# Reshaping a minibinder against an Actinomycetes methyltransferase

The surface covered by the binder combined a helical stretch, bearing both charged and greasy side chains, with several neighboring loops. It belonged to a putative methyltransferase from Actinomycetes, of which the sequence may represent a single domain.

Target sequence: MTGDSTRAAYSARAAEYAELLGSIDHAAAPDINRITEWARGISGPVLDVGCGAGQWTQLLTDLGCEAEGIDPVPEFIDIAQDTHPDITFWVGRAEDLGVPDGSLGGVLAWYSLIHTDPSLISDALTEFARCVRPGGRLALGFFTGPSLEPFDHAITTAWFWPVEQLQRKVEEAGFTVTDTGTRTDPGTRPHGAILATL

Starting binder, 82 residues: MIVEELLSKEKIKEVAKEMFKQIEEQYKDKDSNKLHLEDEEKNIRFLASFDRETKTLTLFMWNANGSPKDADLKEYKLEELQ

Structure prediction before any mutation:
């Protein structure tokens, strides 16, 4: 699955997905809590990668972070800028963030890499490691499972990642994983989280 | 759809019809091109949006304890909602 076809699929439903994803009230409380705790004490700029309509970027800003957002879907960026006029958003891709080496205090990528073919995941993770300063942080949210497998997500193909396999990719990019977690509720696909430092 | 493990296709369509009726009533005097309503049943959250130009209702369904990124999606044309 190419980044262009994923972008096109989200663009085709951008208004509906912005309404679904763009309200922090729709997020699960455990995810809000984990991102809040992760953001505590981050020094320097935080980039919300795959920011969509900007709901996590706004949360990070409310918590006192220097937060900005990036997303490959131009319609999401338009909506994010309109909804959150005091926050900077721009169009771009996870594998080329366009910021200087070591310039970020943190990267949040919450369900942002779920459509990325596993053979290409290291491109994004290596770019995150380039951008984050030594001691800076990474938080990933994703769908987990016992095997690395594709599934039919409502928008386009997404992937289940065993936590340990994604953790190895994160470590190979240069991070030290500091926390992992999973959560499964009836009527959900299993949730995974990886927190790491450079 | 993982929600169909919890609610039948017939029940989901009943929810869509009911939410559409509420959208019509709530927004009958508005000029907005898209209208939306939220609801919750058995820990499943619903977000319905109706696009007046395409005459299509989009229904998202997700577990309140899960990520909205996991939402199931159904579409209904206006004639299916009458």
């Amino acid at each position: 699955m190419t980044g262009d076809s994923t972008r096109a699929a989200y663009s085709a439903r951008a208004a509906e997905y912005a309404e679904l994803l763009g309200s922090i009230d729709h997020a699960a409380a455990p995810d809000i809590n984990r991102i809040t705790e992760w953001a505590r004490g981050i020094s320097g700029p935080v980039l919300d990668v795959g920011c969509g309509a900007g709901q996590w970027t706004q949360l990070l800003t409310d918590l006192g972070c220097e937060a900005e957002g990036i997303d490959p879907v131009p319609e999401f960026i338009d909506i994010a800028q309109d909804t959150h006029p005091d926050i900077t958003f721009w169009v771009g891709r996870a594998e080329d963030l366009g910021v200087p080496d070591g310039s970020l205090g943190g990267v949040l990528a919450w369900y942002s890499l779920i459509h990325t073919d596993p053979s290409l995941i290291s491109d994004a993770l290596t770019e995150f490691a380039r951008c984050v300063r030594p001691g800076g942080r990474l938080a990933l949210g994703f769908f987990t499972g016992p095997s690395l497998e594709p599934f039919d997500h409502a928008i386009t193909t997404a992937w289940f990642w065993p936590v340990e396999q994604l953790q190895r990719k994160v470590e190979e990019a240069g991070f030290t994983v500091t926390d992992t977690g999973t959560r499964t509720d009836p009527g959900t696909r299993p949730h995974g989280a990886i927190l790491a430092t450079l | 759809m993982i929600v169909e493990e919890l609610l039948s296709k017939e029940k989901i369509k009943e929810v869509a019809k009911e939410m559409f009726k509420q959208i019509e009533e709530q927004y009958k005097d508005k000029d907005s091109n898209k209208l939306h309503l939220e609801d919750e049943e058995k820990n499943i959250r619903f977000l319905a949006s109706f696009d007046r130009e395409t005459k299509t209702l989009t229904l998202f369904m997700w577990n309140a304890n899960g990520s909205p990124k996991d939402a199931d999606l159904k579409e209904y044309k206006l004639e299916e909602l009458q």

All structures and binding outcomes here were computational estimates, and none was measured. Each mutant carried one substitution in the binder and was compared with the template, the best design up to that point.

## The loop after the third strand, and the fourth strand

The first mutant changed glycine 66 to tryptophan, at a loop position that only grazed the target's His26, Ala28, Arg183 and Thr188. Predicted affinity decreased. The indole lay against target Arg183, Thr184, Thr188 and His191, and the new residue hydrogen-bonded to the backbone of Arg189, but binder Trp62 lost its bond to the target's His26 backbone. Fitting so large a ring may have disturbed neighboring contacts.

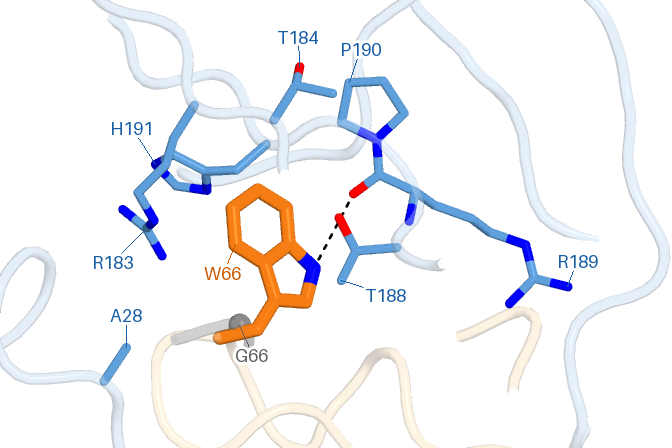
Glycine 66 to tryptophan near target Arg183, Thr184, Thr188 and His191, with the old side chain gray, the new one orange and target residues blue. The close-ups each come from a single predicted structure, whose polar contacts are dashed; only those that persist from model to model count as bonds in the text.

On the fourth strand, where the binder leaned on target Arg13, leucine 73 was changed to phenylalanine. This mutant scored far below the template. The ring kept Arg13 and reached target Ala154, while binder Trp62 shifted from the target's Leu20 to Leu21. The extra bulk probably altered how the sheet sat on the helix.

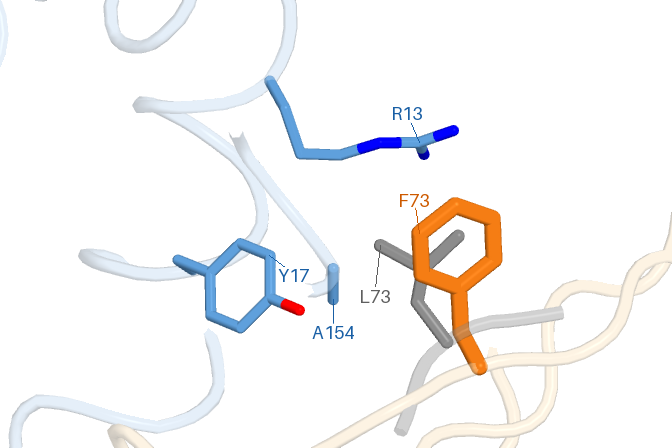
Leucine 73 to phenylalanine, with target Arg13, Tyr17 and Ala154.

Next came lysine 69 to histidine. This loop lysine lay along target Tyr10, Leu21 and Tyr111, bonded to the Tyr111 backbone, and used its own backbone to bond to target His153. The ranking was essentially unchanged. Histidine gave up Tyr10 and the Tyr111 bond but preserved the rest, suggesting that lysine's full reach was dispensable. The template kept its lysine.

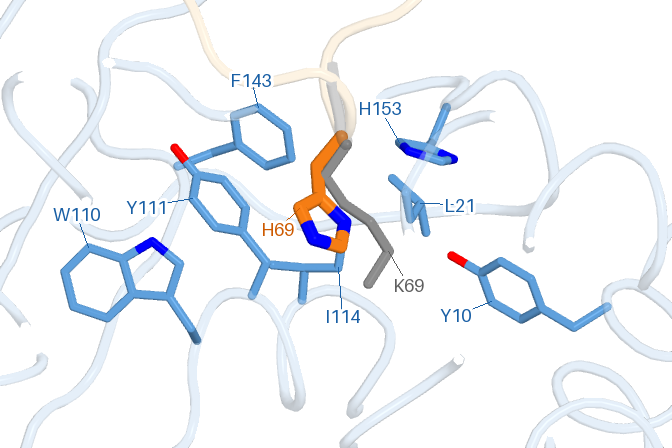
Lysine 69 to histidine, with target Tyr10, Leu21, Tyr111 and His153.

## The N-terminus and the face of the sheet

Near the binder's N-terminus, isoleucine 2 to threonine replaced a side chain that rested on the target loop of Gly187, Thr188 and Arg189. Predicted affinity increased, and the mutant became the template. Threonine scarcely reached that loop, but binder Met1 now paired backbone to backbone with target Thr188, and binder Arg45 gained a bond to the target's His26 backbone. A smaller, more polar residue may have let the terminus settle, outweighing contacts lost along the first strand.

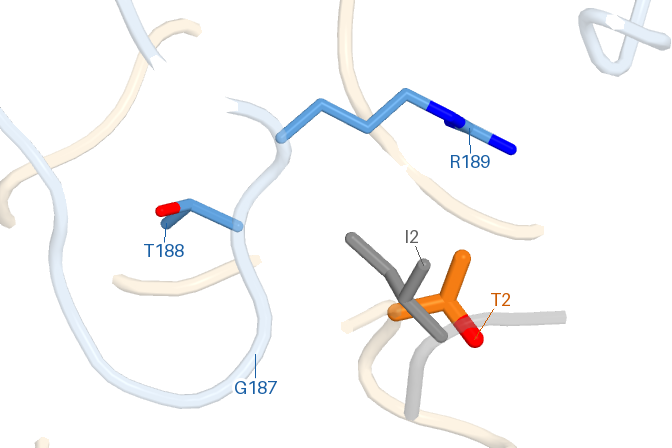
Isoleucine 2 to threonine, with target Gly187, Thr188 and Arg189.

On the third strand, the substitution of threonine 58 to arginine altered a residue in contact with target Glu16. It was predicted to destabilize the complex. Arginine formed a salt bridge with Glu16 but also approached the target's positively charged Arg13, and repulsion there plausibly outweighed the attraction.

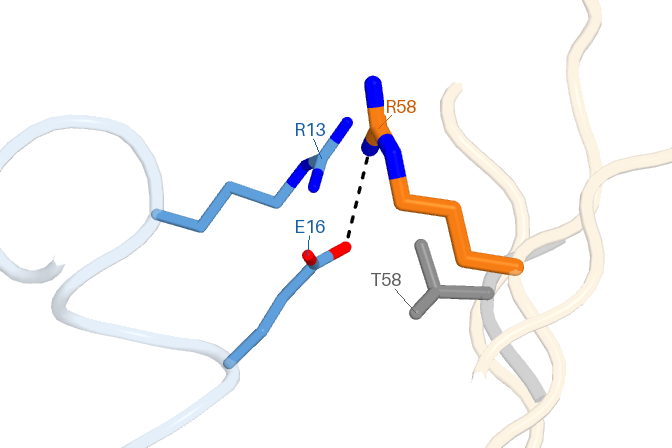
Threonine 58 to arginine, with target Arg13 and Glu16.

Serine 49 to isoleucine, on the second strand, concerned a residue with no consistent contact with the target. The mutant ranked higher and took over as template, retaining Thr2. Isoleucine nestled against target Glu16 and Glu19. Glutamate has a nonpolar stem beneath its charged tip, and a branched hydrocarbon suited to strands probably filled the space beside those stems. Elsewhere, binder Lys34 gained a salt bridge to target Glu19, His36 a hydrogen bond to target His26, and Val3 a backbone pairing with target Gly187.

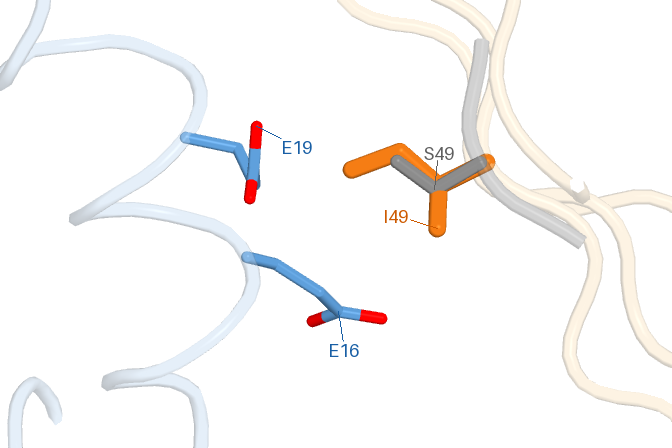
Serine 49 to isoleucine, with target Glu16 and Glu19.

## Side chains facing the target's tyrosines

Lysine 69 to tyrosine revisited the residue stretched along target Tyr10, Leu21 and Tyr111. By the model, this mutant was less likely to bind. Tyrosine found hydrogen bonds to target Gln55 and Trp56, but the binder's Lys34 and His36 lost their recently gained links. The tolerated histidine had also given up Tyr10 and the Tyr111 bond, so the cost more likely came from accommodating the longer ring.

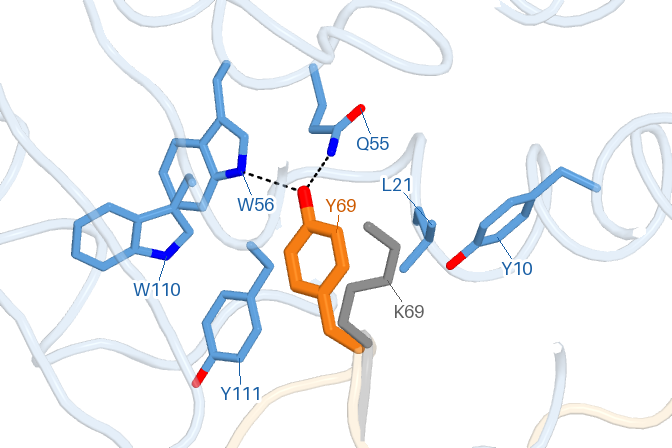
Lysine 69 to tyrosine, with target Tyr10, Leu21, Gln55, Trp56 and Tyr111.

The third strand's contact with target Glu16, Tyr17 and Leu20 was altered by changing phenylalanine 60 to tryptophan. The mutant scored below the template. Tryptophan kept those partners, added target Arg13 and Ala154, and hydrogen-bonded to Glu16, yet binder His36 came away from target His26 and Val3 lost its backbone pairing. A ring too large for the site may have displaced the binder.

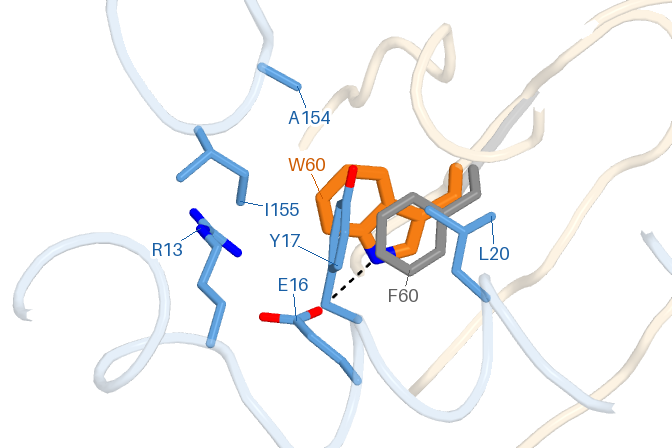
Phenylalanine 60 to tryptophan, with target Arg13, Glu16, Tyr17, Leu20 and Ala154.

## The tip of the chain and the binder's helix

Methionine 1 to leucine changed the residue whose backbone paired with target Thr188. This lowered the predicted affinity. Leucine held that pairing and added one with target Gly187, while binder Val3 lost its own bond to Gly187. Binder Thr58 also lost a hydrogen bond to target Glu16, and Asn65 left target Pro30. These scattered shifts offered no clear explanation.

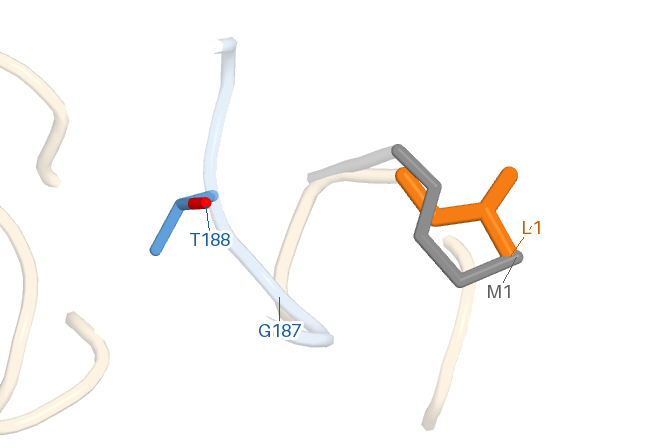
Methionine 1 to leucine, with target Gly187 and Thr188.

The same Thr188 partner was then changed from methionine 1 to glutamine. The mutant ranked level with the template, which kept methionine. Glutamine preserved the pairing and bonded to the backbone of target Gly187. Binder Val3 again lost its bond, so that loss alone was unlikely to explain the leucine result. An unbranched, flexible side chain may simply have suited this tip.

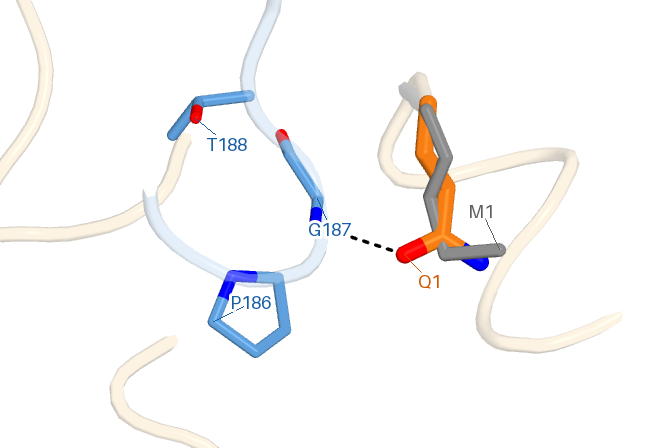
Methionine 1 to glutamine, with target Pro186, Gly187 and Thr188.

In the binder's helix, tyrosine 27 to methionine replaced a residue that had no lasting contact with the target. Predicted affinity held steady, and the substitution was not kept. Methionine made no lasting contact either, as was reasonable for a position away from the interface.

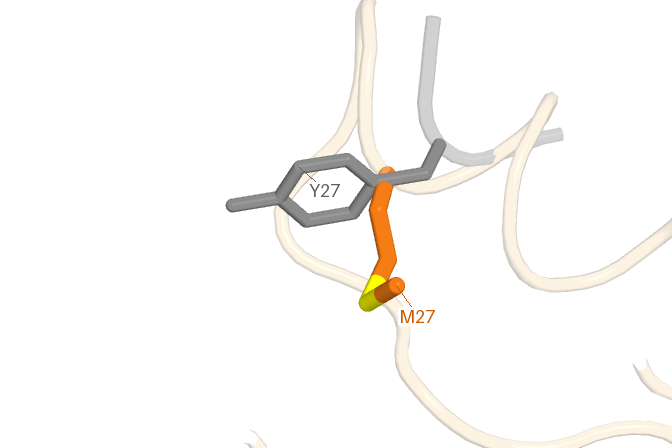
Tyrosine 27 to methionine, with no target residue near enough to be drawn.

## Along the target from Arg13 to Ala27

Phenylalanine 60 to valine shrank the side chain lying across target Glu16, Tyr17 and Leu20. Predicted affinity fell sharply. Valine reached only Tyr17, and the binder's Lys34 and His36 lost their links to target Glu19 and His26, respectively. The small side chain probably left a hollow around which the sheet shifted.

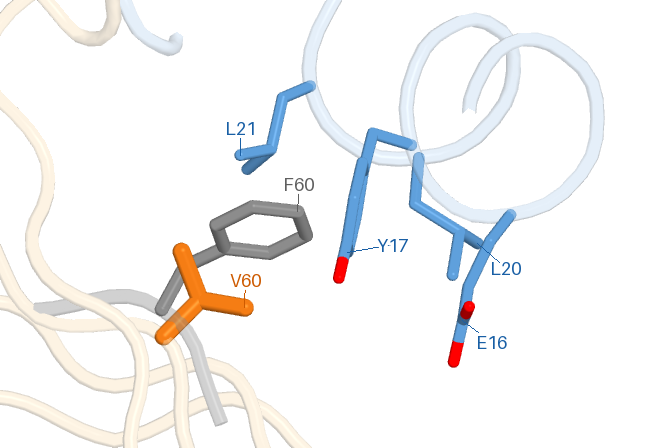
Phenylalanine 60 to valine, with target Glu16, Tyr17, Leu20 and Leu21.

With leucine 73 to glutamate, a negative charge replaced the hydrocarbon resting on target Arg13. The mutant ranked lower. Glutamate formed a salt bridge with Arg13, hydrogen-bonded to target Tyr17 and touched Ala154, but binder Glu75 lost its own bridge to Arg13. One salt bridge had apparently just replaced another. Together with the phenylalanine result, this suggested that the site preferred a nonpolar side chain of moderate size.

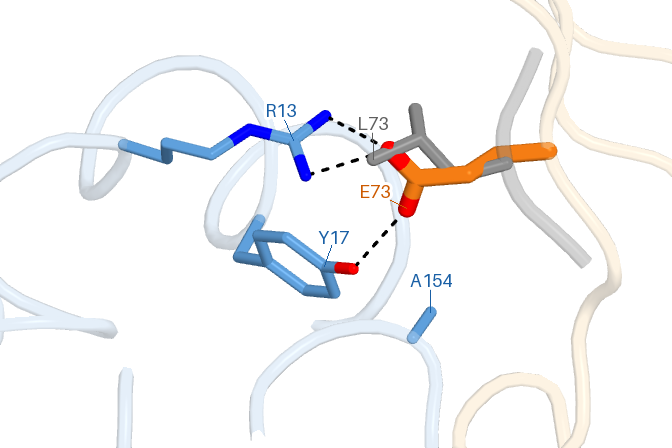
Leucine 73 to glutamate, with target Arg13, Tyr17 and Ala154.

Proline 68 to phenylalanine altered a loop residue tucked among target Leu20, Leu21, His26 and Ala27. The substitution was predicted to destabilize the complex greatly. No reliable bound arrangement emerged, so new contacts could not be assigned. Proline is compact and restrains the backbone, and a large aromatic may have sacrificed both fit and loop shape.

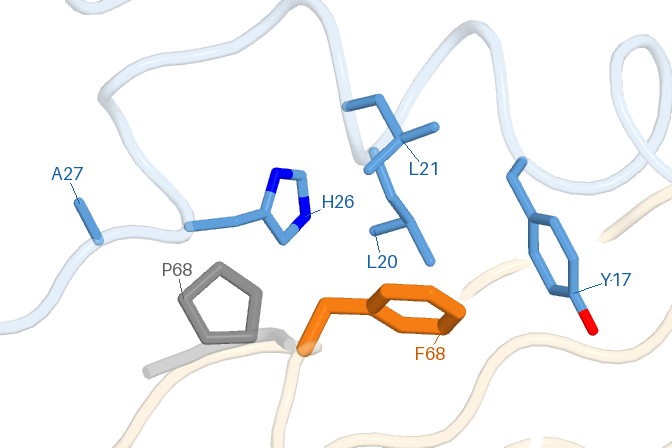
Proline 68 to phenylalanine, with target Leu20, Leu21, His26 and Ala27.

Phenylalanine 60 to leucine offered target Glu16, Tyr17 and Leu20 another hydrophobic partner. By the model, the mutant was much less likely to bind. Like valine, leucine retained only Tyr17, and the same Lys34 and His36 links disappeared from the binder. Hydrophobicity alone seemed insufficient: the site appeared to need a flat ring, with phenylalanine fitting better than tryptophan.

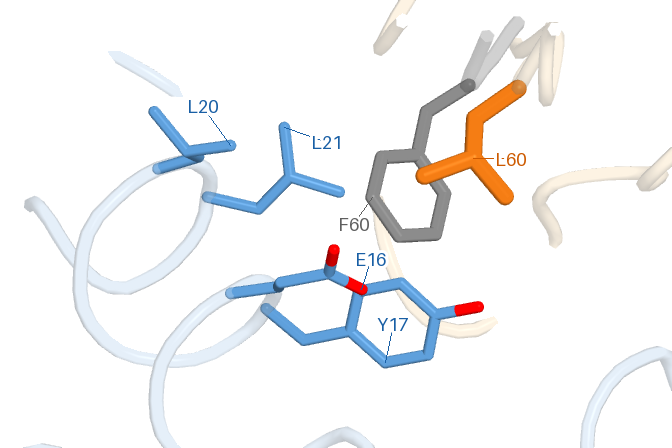
Phenylalanine 60 to leucine, with target Glu16, Tyr17, Leu20 and Leu21.

On the second strand, arginine 45 to glutamine replaced a side chain that hydrogen-bonded to the backbone of target Asp25 and His26. It scored below the template. Glutamine made no stable contact, and binder His36 also lost hold of target His26. Arginine's length and its ability to donate several hydrogen bonds probably suited it to those backbone carbonyls.

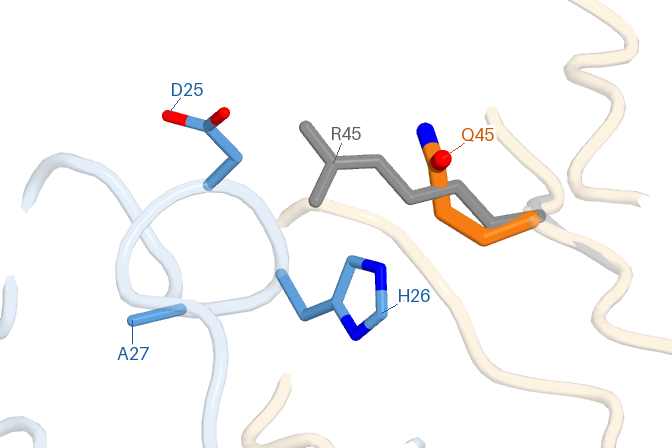
Arginine 45 to glutamine, with target Asp25, His26 and Ala27.

## The assembled interface

The best design carried isoleucine 2 to threonine and serine 49 to isoleucine. It ranked far above the starting binder, and its interface was predicted with confidence.

Final binder: MTVEELLSKEKIKEVAKEMFKQIEEQYKDKDSNKLHLEDEEKNIRFLAIFDRETKTLTLFMWNANGSPKDADLKEYKLEELQ

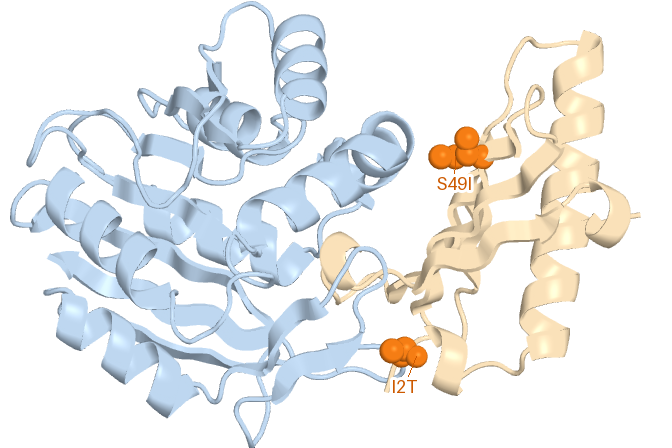
The whole final complex, with the target pale blue, the binder pale orange and the side chains that differ from the start as orange spheres.

The predictions favored a closely fitted nonpolar center against the target's helical stretch. On the binder, this meant phenylalanine at 60 over target Tyr17 and Leu20, compact proline at 68 beside Leu21 and His26, leucine at 73 against Arg13, and isoleucine at 49 along Glu16 and Glu19. Binder Trp62 and Asp70, which engaged target His26 and Arg189 respectively, also contributed contacts but were never varied.

At the edges, the model preferred arginine at binder position 45 for the target backbone at Asp25 and His26, and threonine at 2, with the N-terminus paired to target Gly187 and Thr188. Position 69 accepted lysine or histidine, and position 1 methionine or glutamine.

The predictions argued against larger rings at binder positions 60, 66, 68, 69 and 73, smaller aliphatic residues at 60, and leucine at 1. They also disfavored a positive charge at 58, near target Arg13, and an acid at 73 competing with binder Glu75. New contacts at the substituted residue often came with losses elsewhere, so the model favored side chains that fitted the interface as a whole.